The site on this YlxR domain-containing protein from Coriobacteriia poses a problem of mixed chemistry: its helices present hydrophobic side chains among small, polar and charged ones. A minibinder has to cover the greasy surface without stranding polar groups away from water.

Target sequence: MAARPQEKPKRQRTCIGCGATSDKTALLRIVRTSDGAAQVDPKGRMAGRGAYVCSQECFEKAARTSKLQRALKMKIDDDQVISIAAQVSSAFADAQA

Starting binder: QQQQNQKKKKKKKLKILKKYKKMSPRMYRIAVRVLAAAEQQGADPDVADDAVAISIRILLKKQ

Computed backbone of the complex, before any changes:
Amino acid sequence: MAARPQEKPKRQRTCIGCGATSDKTALLRIVRTSDGAAQVDPKGRMAGRGAYVCSQECFEKAARTSKLQRALKMKIDDDQVISIAAQVSSAFADAQA
Amino acid sequence: QQQQNQKKKKKKKLKILKKYKKMSPRMYRIAVRVLAAAEQQGADPDVADDAVAISIRILLKKQ
């Protein structure tokens, strides 16, 4: 039953862009806040429905398709894309520093 | 020092805008909006350029 995984599976998340599974600390979380906006959650502490991407390319794939909208259960309009894209680019640039 | 950094950032923003203005009116409009959002967020101009490219690829592919 719960003893099958060697580690608790709750730490593993799937990248919505490519479908790869890894530790959630290796992924960037995008969250729907109570305001109905999507934003990046670099530390993973924000409340709300979340989705994970492993790279800028995976964010792009998810945003170009319905995957991001399905994962967050919200419409992602042009204004949201523009805001999130800036945040995603910053988050991955900071990680590389 | 800060005045020099502001001049550098303004120069890079204008270079990005000039690039997309030559490409298409739609790309230019997206670039303007993304750069405004990036400035609001305090993003570095190099980060802003990446965000523009990604936004264009997303928004032009959404049919």
């Amino acid at each position: 039953m719960a003893a099958r995984p060697q580690e608790k599976p709750k730490r593993q998340r799937t990248c919505i862009g490519c479908g790869a599974t890894s530790d959630k600390t290796a992924l960037l979380r995008i969250v729907r806040t109570s305001d109905g906006a999507a934003q990046v959650d670099p530390k993973g502490r924000m409340a709300g429905r979340g989705a994970y991407v492993c790279s800028q390319e995976c964010f792009e794939k998810a945003a170009r398709t319905s995957k991001l909208q399905r994962a967050l259960k919200m419409k992602i309009d042009d204004d949201q894309v523009i805001s999130i894209a800036a945040q995603v680019s910053s988050a991955f640039a900071d990680a590389q520093a | 020092q800060q005045q020099q950094n502001q001049k550098k950032k303004k120069k890079k923003k204008l270079k990005i805008l000039k690039k997309y203005k030559k490409m298409s009116p739609r790309m230019y409009r997206i670039a303007v909006r993304v750069l405004a959002a990036a400035e609001q967020q305090g993003a570095d101009p190099d980060v802003a350029d990446d965000a523009v490219a990604i936004s264009i690829r997303i928004l032009l592919k959404k049919q």

All structures and binding effects here are computed rather than measured. Each step edits the baseline, the best binder so far.

## Step 1: V34E, Q41M

In binder helix 2, Val34 rests on target Ile82, and Gln41 hydrogen-bonds to the backbone of target Ser83. The variant is predicted to bind more tightly and becomes the baseline. Glu34 keeps the Ile82 contact, while Met41 lies against target Ala86 and Gln87. Added packing may help, but neither edit is isolated.

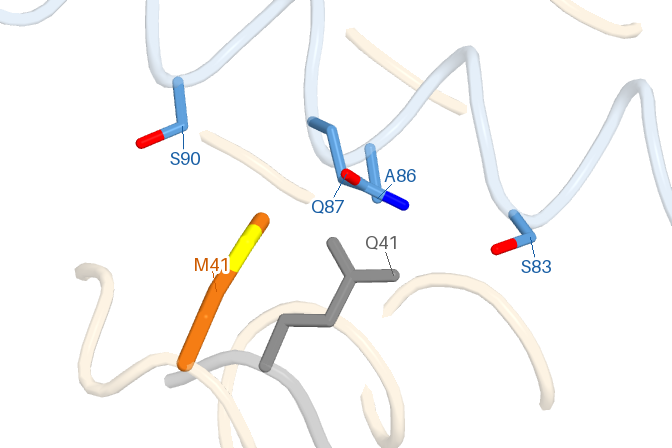
Q41M near target Ser83, Ala86 and Gln87, with the old side chain gray, the new one orange and target residues blue. Here and below, any dashes link polar atoms that lie close in one sampled model; the text follows the consensus of the predictions, so the two can differ.

## Step 2: I54H, I58Y

In binder helix 3, both isoleucines contact target Phe59 and Glu60, and Ile58 also reaches target Ala63 and Val81. The pair is predicted to be severely damaging. No reliable binding pose emerges, perhaps because rigid, more polar rings fit this patch poorly.

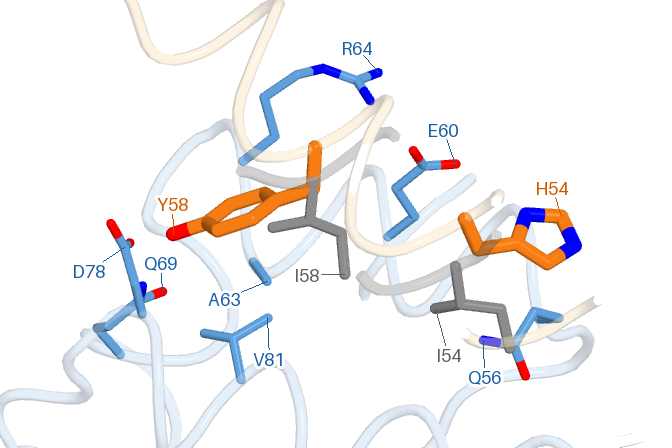
I58Y and I54H near target Gln56, Glu60, Ala63 and Val81.

## Step 3: D50E, I54L

Binder Asp50 grazes target Gln56 and Ser89, both also contacted by binder Ile54. The edits are predicted to be tolerated, without displacing the baseline. The longer Glu50 hydrogen-bonds to Gln56, and Leu54 retains most of the packing, but binder Val47 loses its backbone hydrogen bond to Ser89. Gains and losses may cancel.

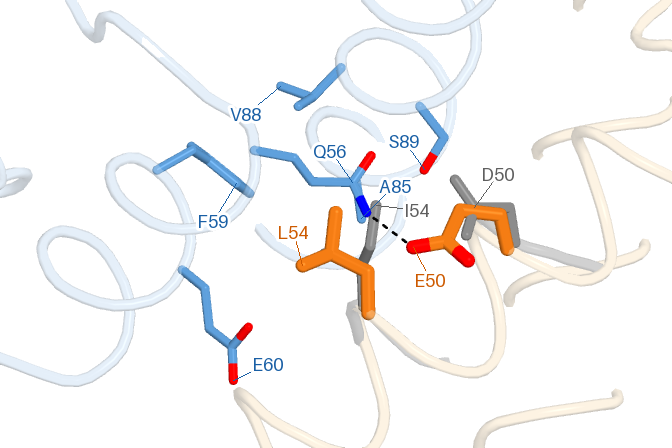
I54L and D50E near target Gln56, Phe59, Glu60 and Ser89.

## Step 4: V47A, D50Y, S55V

Binder Val47 sits against target Ser89 and Ser90. Asp50 brushes target Gln56, and Ser55 skims target Val81, Ile82 and Ala85. This combination is computed to be strongly unfavorable. The binder has no dependable placement; lost packing at 47 or crowding at 50 and 55 could be responsible.

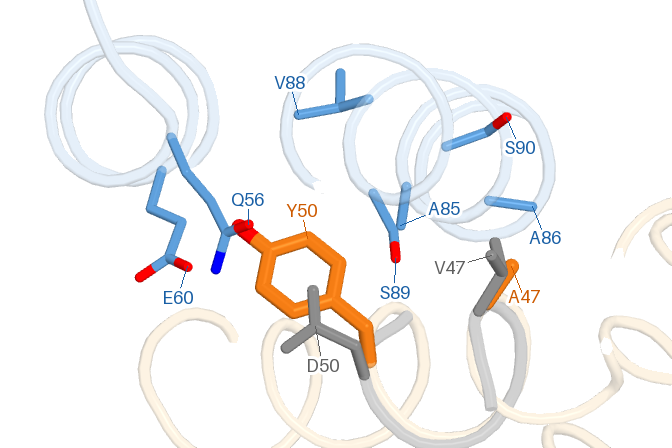
D50Y and V47A laid onto the baseline pose near target Gln56, Ser89 and Ser90.

## Step 5: R26E, I30E

Binder Arg26 forms a salt bridge with target Asp78, and Ile30 leans on target Ile82. The variant is predicted to bind far more weakly. Its pose is uncertain, but the glutamates plausibly repel Asp78 and cover Ile82 poorly.

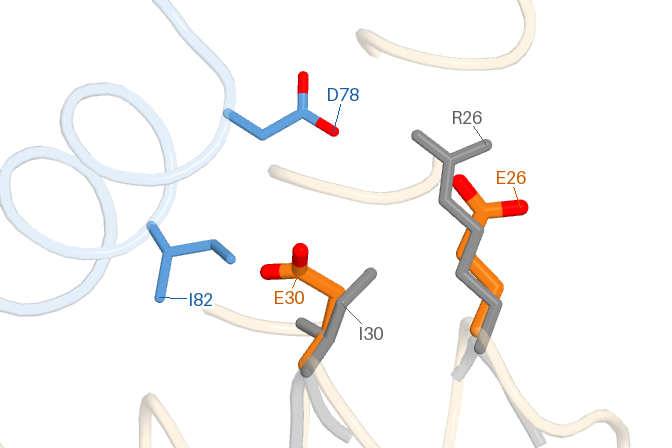
R26E and I30E overlaid on the baseline pose beside target Asp78 and Ile82.

## Step 6: A37L, V47I, A51M

Binder Ala37 just reaches target Ala86, Val47 meets target Ser89 and Ser90, and Ala51 nestles against target Ala85 and Ala86. Enlarging all three is predicted to be harmful. Leu37 gains target Ile82 and Met51 reaches Ser89, but Ile47 makes little contact and binder Ile54 loses target Phe59. The extra bulk may shift helix 3.

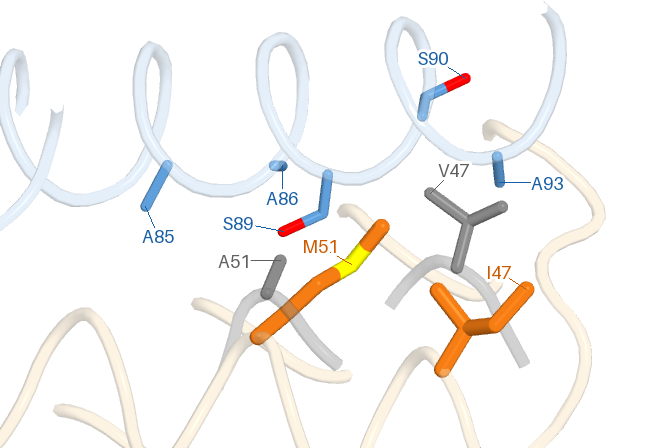
A51M and V47I near target Ala85, Ala86, Ser89 and Ala93.

## Step 7: M41Q, I54L

Binder Met41 covers target Ala86 and Gln87, while Ile54 occupies the patch around target Phe59. The edits are predicted to be harmless, and the baseline stays. Both replacements keep much the same partners. Methionine thus seems dispensable, hinting that Glu34 matters in step 1.

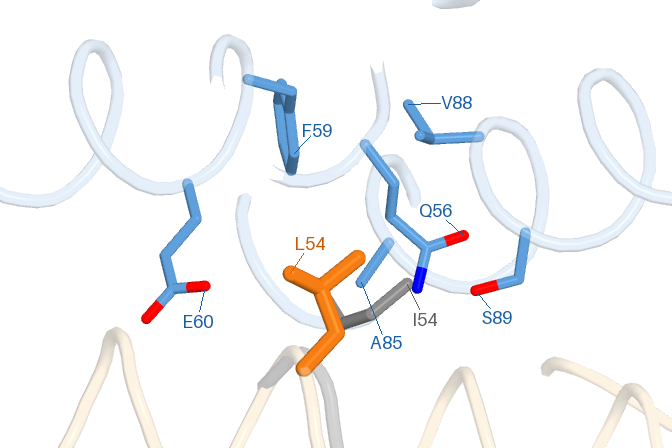
I54L near target Gln56, Phe59, Glu60 and Ala85.

## Step 8: A51W, S55W, R57W

Binder Ala51 and Ser55 face target Ala85, and Arg57 pairs with target Glu60. The tryptophans are computed to be highly unfavorable. No credible complex forms, probably because the rings lack room, the salt bridge is gone, or both.

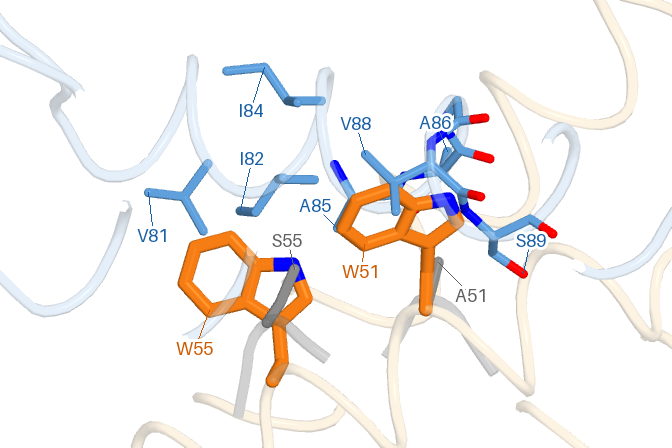
A51W and S55W placed on the baseline pose near target Ile82, Ala85 and Ala86.

## Step 9: S55P, L59E, K62Y

Binder Leu59 contacts target Asp78, Val81 and Ile82, with Ser55 alongside; Lys62 lightly touches target Ala63 and Arg64. Together the edits are predicted to be very damaging. The pose is unresolved. Proline may disrupt helix 3, and Glu59 would put charge against hydrophobic residues and another acid.

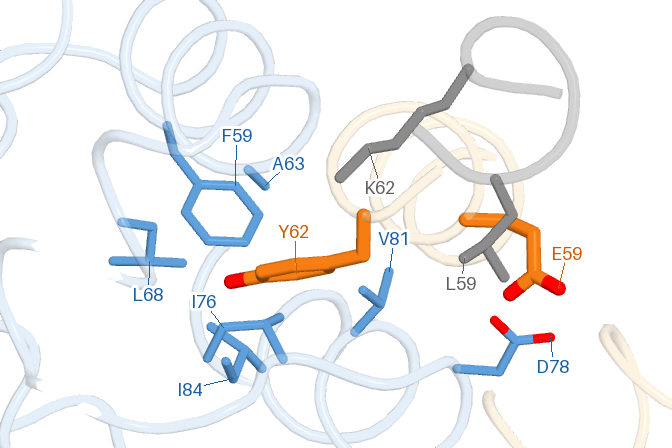
K62Y and L59E laid onto the baseline pose near target Ala63, Asp78 and Val81.

## Step 10: A51R, S55E

Binder Ala51 and Ser55 both lie along the target helix carrying Ala85. The charged variant is predicted to bind much more weakly. It finds no trustworthy pose, again suggesting little room for long side chains here, possibly with a cost for burying charge.

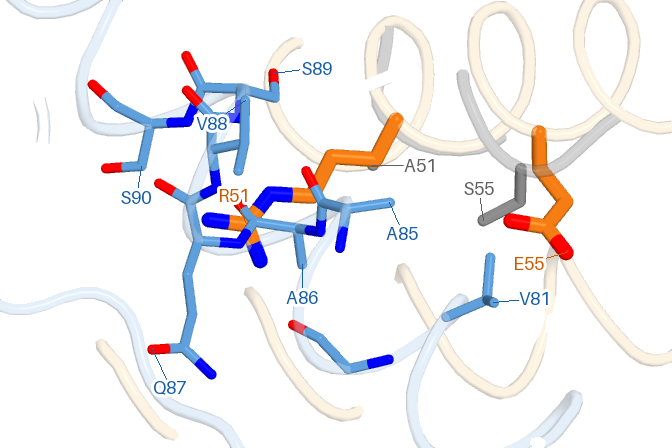
A51R and S55E overlaid on the baseline pose near target Val81, Ala85 and Ala86.

## Step 11: K11R, A37V, A43I

Binder Lys11 in helix 1 and Ala43 in a loop make no lasting target contact, while Ala37 grazes target Ala86. The set is predicted to be advantageous and becomes the baseline. Val37 now meets target Ile82, Ile43 covers target Ala86 and Ser90, and binder Glu34 hydrogen-bonds to the Ala86 backbone. Arg11 remains unengaged, so new hydrophobic packing is the likelier explanation.

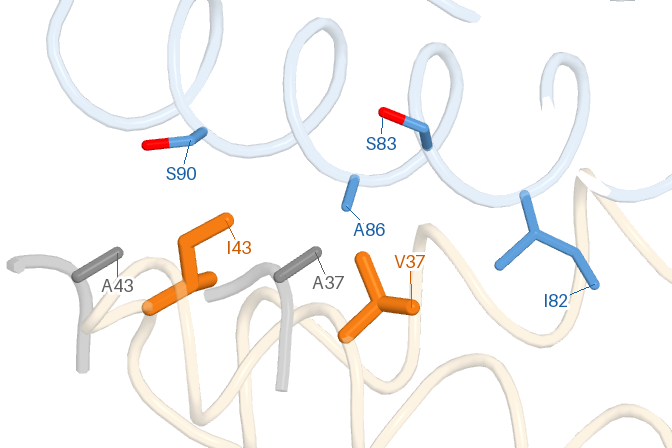
A37V and A43I near target Ile82, Ala86 and Ser90.

## Step 12: R33E, E34R, I54V

Binder Arg33 forms a salt bridge with target Asp79 and, like Glu34, touches target Ile82. Ile54 contacts target Gln56, Phe59 and Glu60. The result is computed to be markedly unfavorable. Glu33 disengages and Val54 loses Gln56, although Arg34 pairs with target Asp78. That new bridge apparently cannot offset the losses.

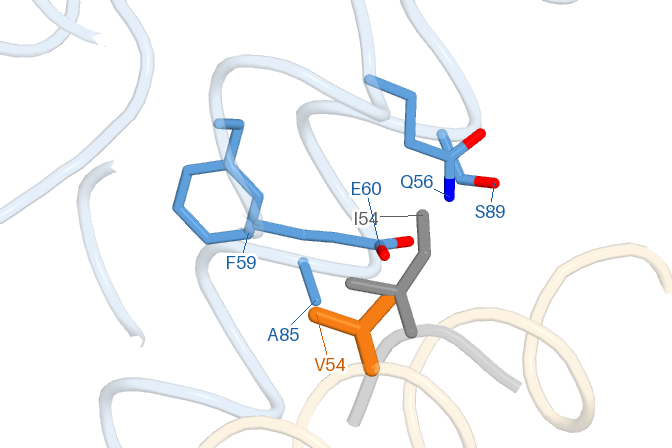
I54V near target Gln56, Phe59, Glu60 and Ala85.

## Step 13: M41V, I58N, K61R

Binder Met41 touches target Gln87, Ile58 sits among target Phe59, Ala63 and Val81, and Lys61 lies beside the like-charged target Arg64. These edits are predicted to be very harmful. No reliable pose remains. Polar Asn58 is a plausible cause, consistent with step 2, though it is not isolated.

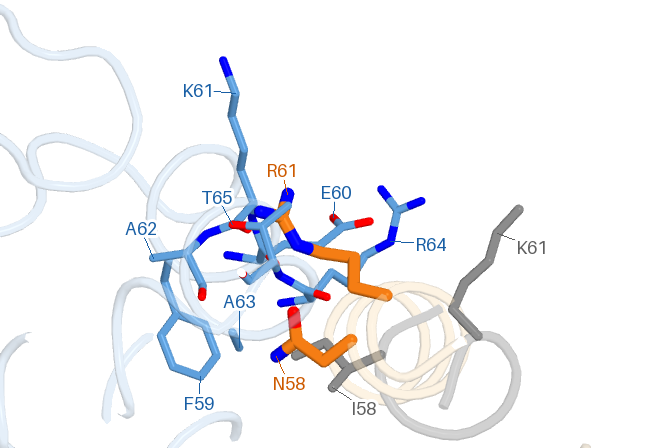
I58N and K61R placed on the baseline pose near target Phe59, Ala63 and Arg64.

## Step 14: Q6P, D50E

Binder Gln6 has no stable target partner, and Asp50 skims target Gln56 and Ser89. The pair is computed to be neutral and is not kept. Contacts are unchanged, suggesting that both positions are peripheral.

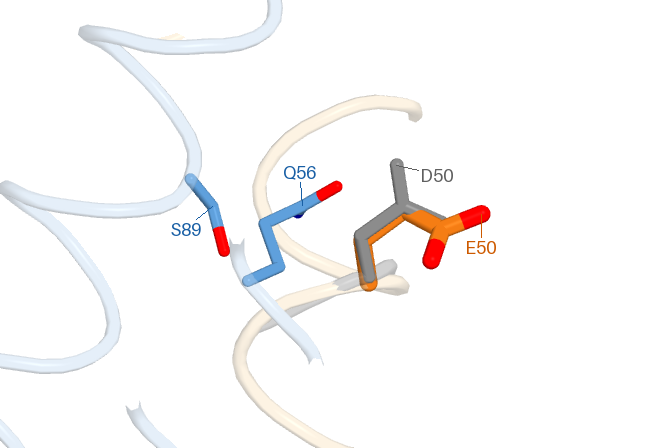
D50E beside target Gln56 and Ser89.

## Step 15: N5S, D50E, I54L

Binder Asn5 is off the interface, Asp50 borders target Gln56, and Ile54 rests on the target's Phe59 patch. Predicted binding is about the same, so the baseline stands. Leu54 adds target Ala85 as binder Ala51 loses it. Leucine probably substitutes well because it preserves size and hydrophobicity.

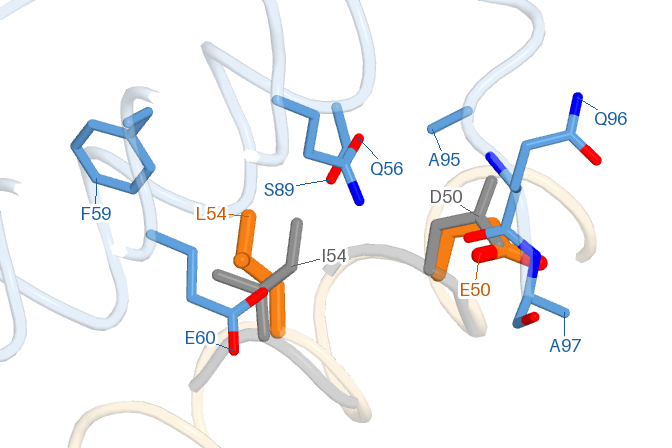
I54L and D50E near target Gln56, Phe59, Glu60 and Ser89.

## Step 16: E34V, I43A

Binder Glu34 contacts target Ile82 and the Ala86 backbone, while Ile43 covers target Ala86 and Ser90. With both starting residues restored, the design is predicted to bind more weakly. Val34 keeps Ile82 but loses the hydrogen bond, and Ala43 loses contact. Either may matter, although that bond appears without net benefit in steps 3 and 7.

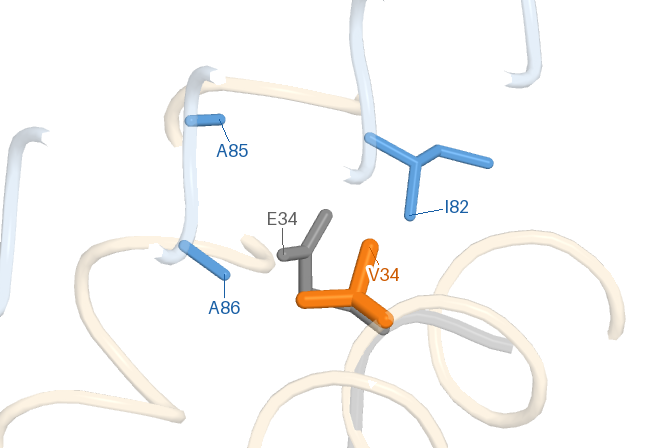
E34V near target Ile82, Ala85 and Ala86.

## What the predictions favor

The best design comes from step 11. It carries K11R, V34E, A37V, Q41M and A43I, and is predicted to bind far more tightly than the start.

Final binder: QQQQNQKKKKRKKLKILKKYKKMSPRMYRIAVRELAVAEQMGIDPDVADDAVAISIRILLKKQ

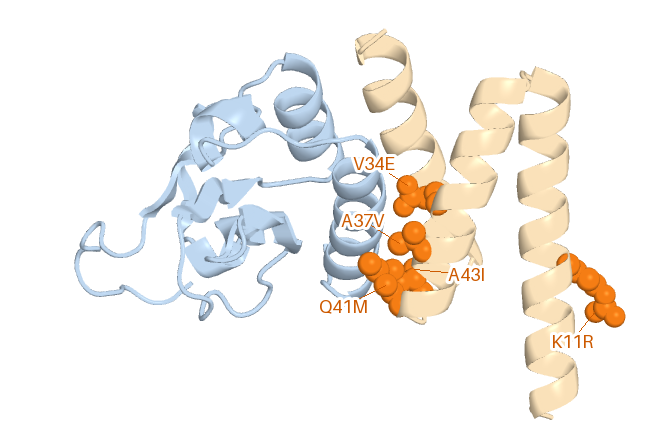
The final complex, with the target pale blue, the binder pale orange and side chains changed from the start as orange spheres.

The predictions favor an aliphatic core on the binder: isoleucine or leucine at 54 and Ile58 around target Phe59, Leu59 and Val37 on target Ile82, and Ile43 over target Ala86. Around it, they favor keeping binder Glu34 and the arginines at 26, 33 and 57, which complement target Asp78, Asp79 and Glu60. Binder position 41 accepts methionine or glutamine, and 50 accepts either acid.

Because the edits come in groups, individual preferences remain inferences. The predictions argue against polar replacements at binder positions 54, 58 and 59, and against acids at 26, 30 and 33. They favor small side chains at 51 and 55, where binder and target helices approach closely.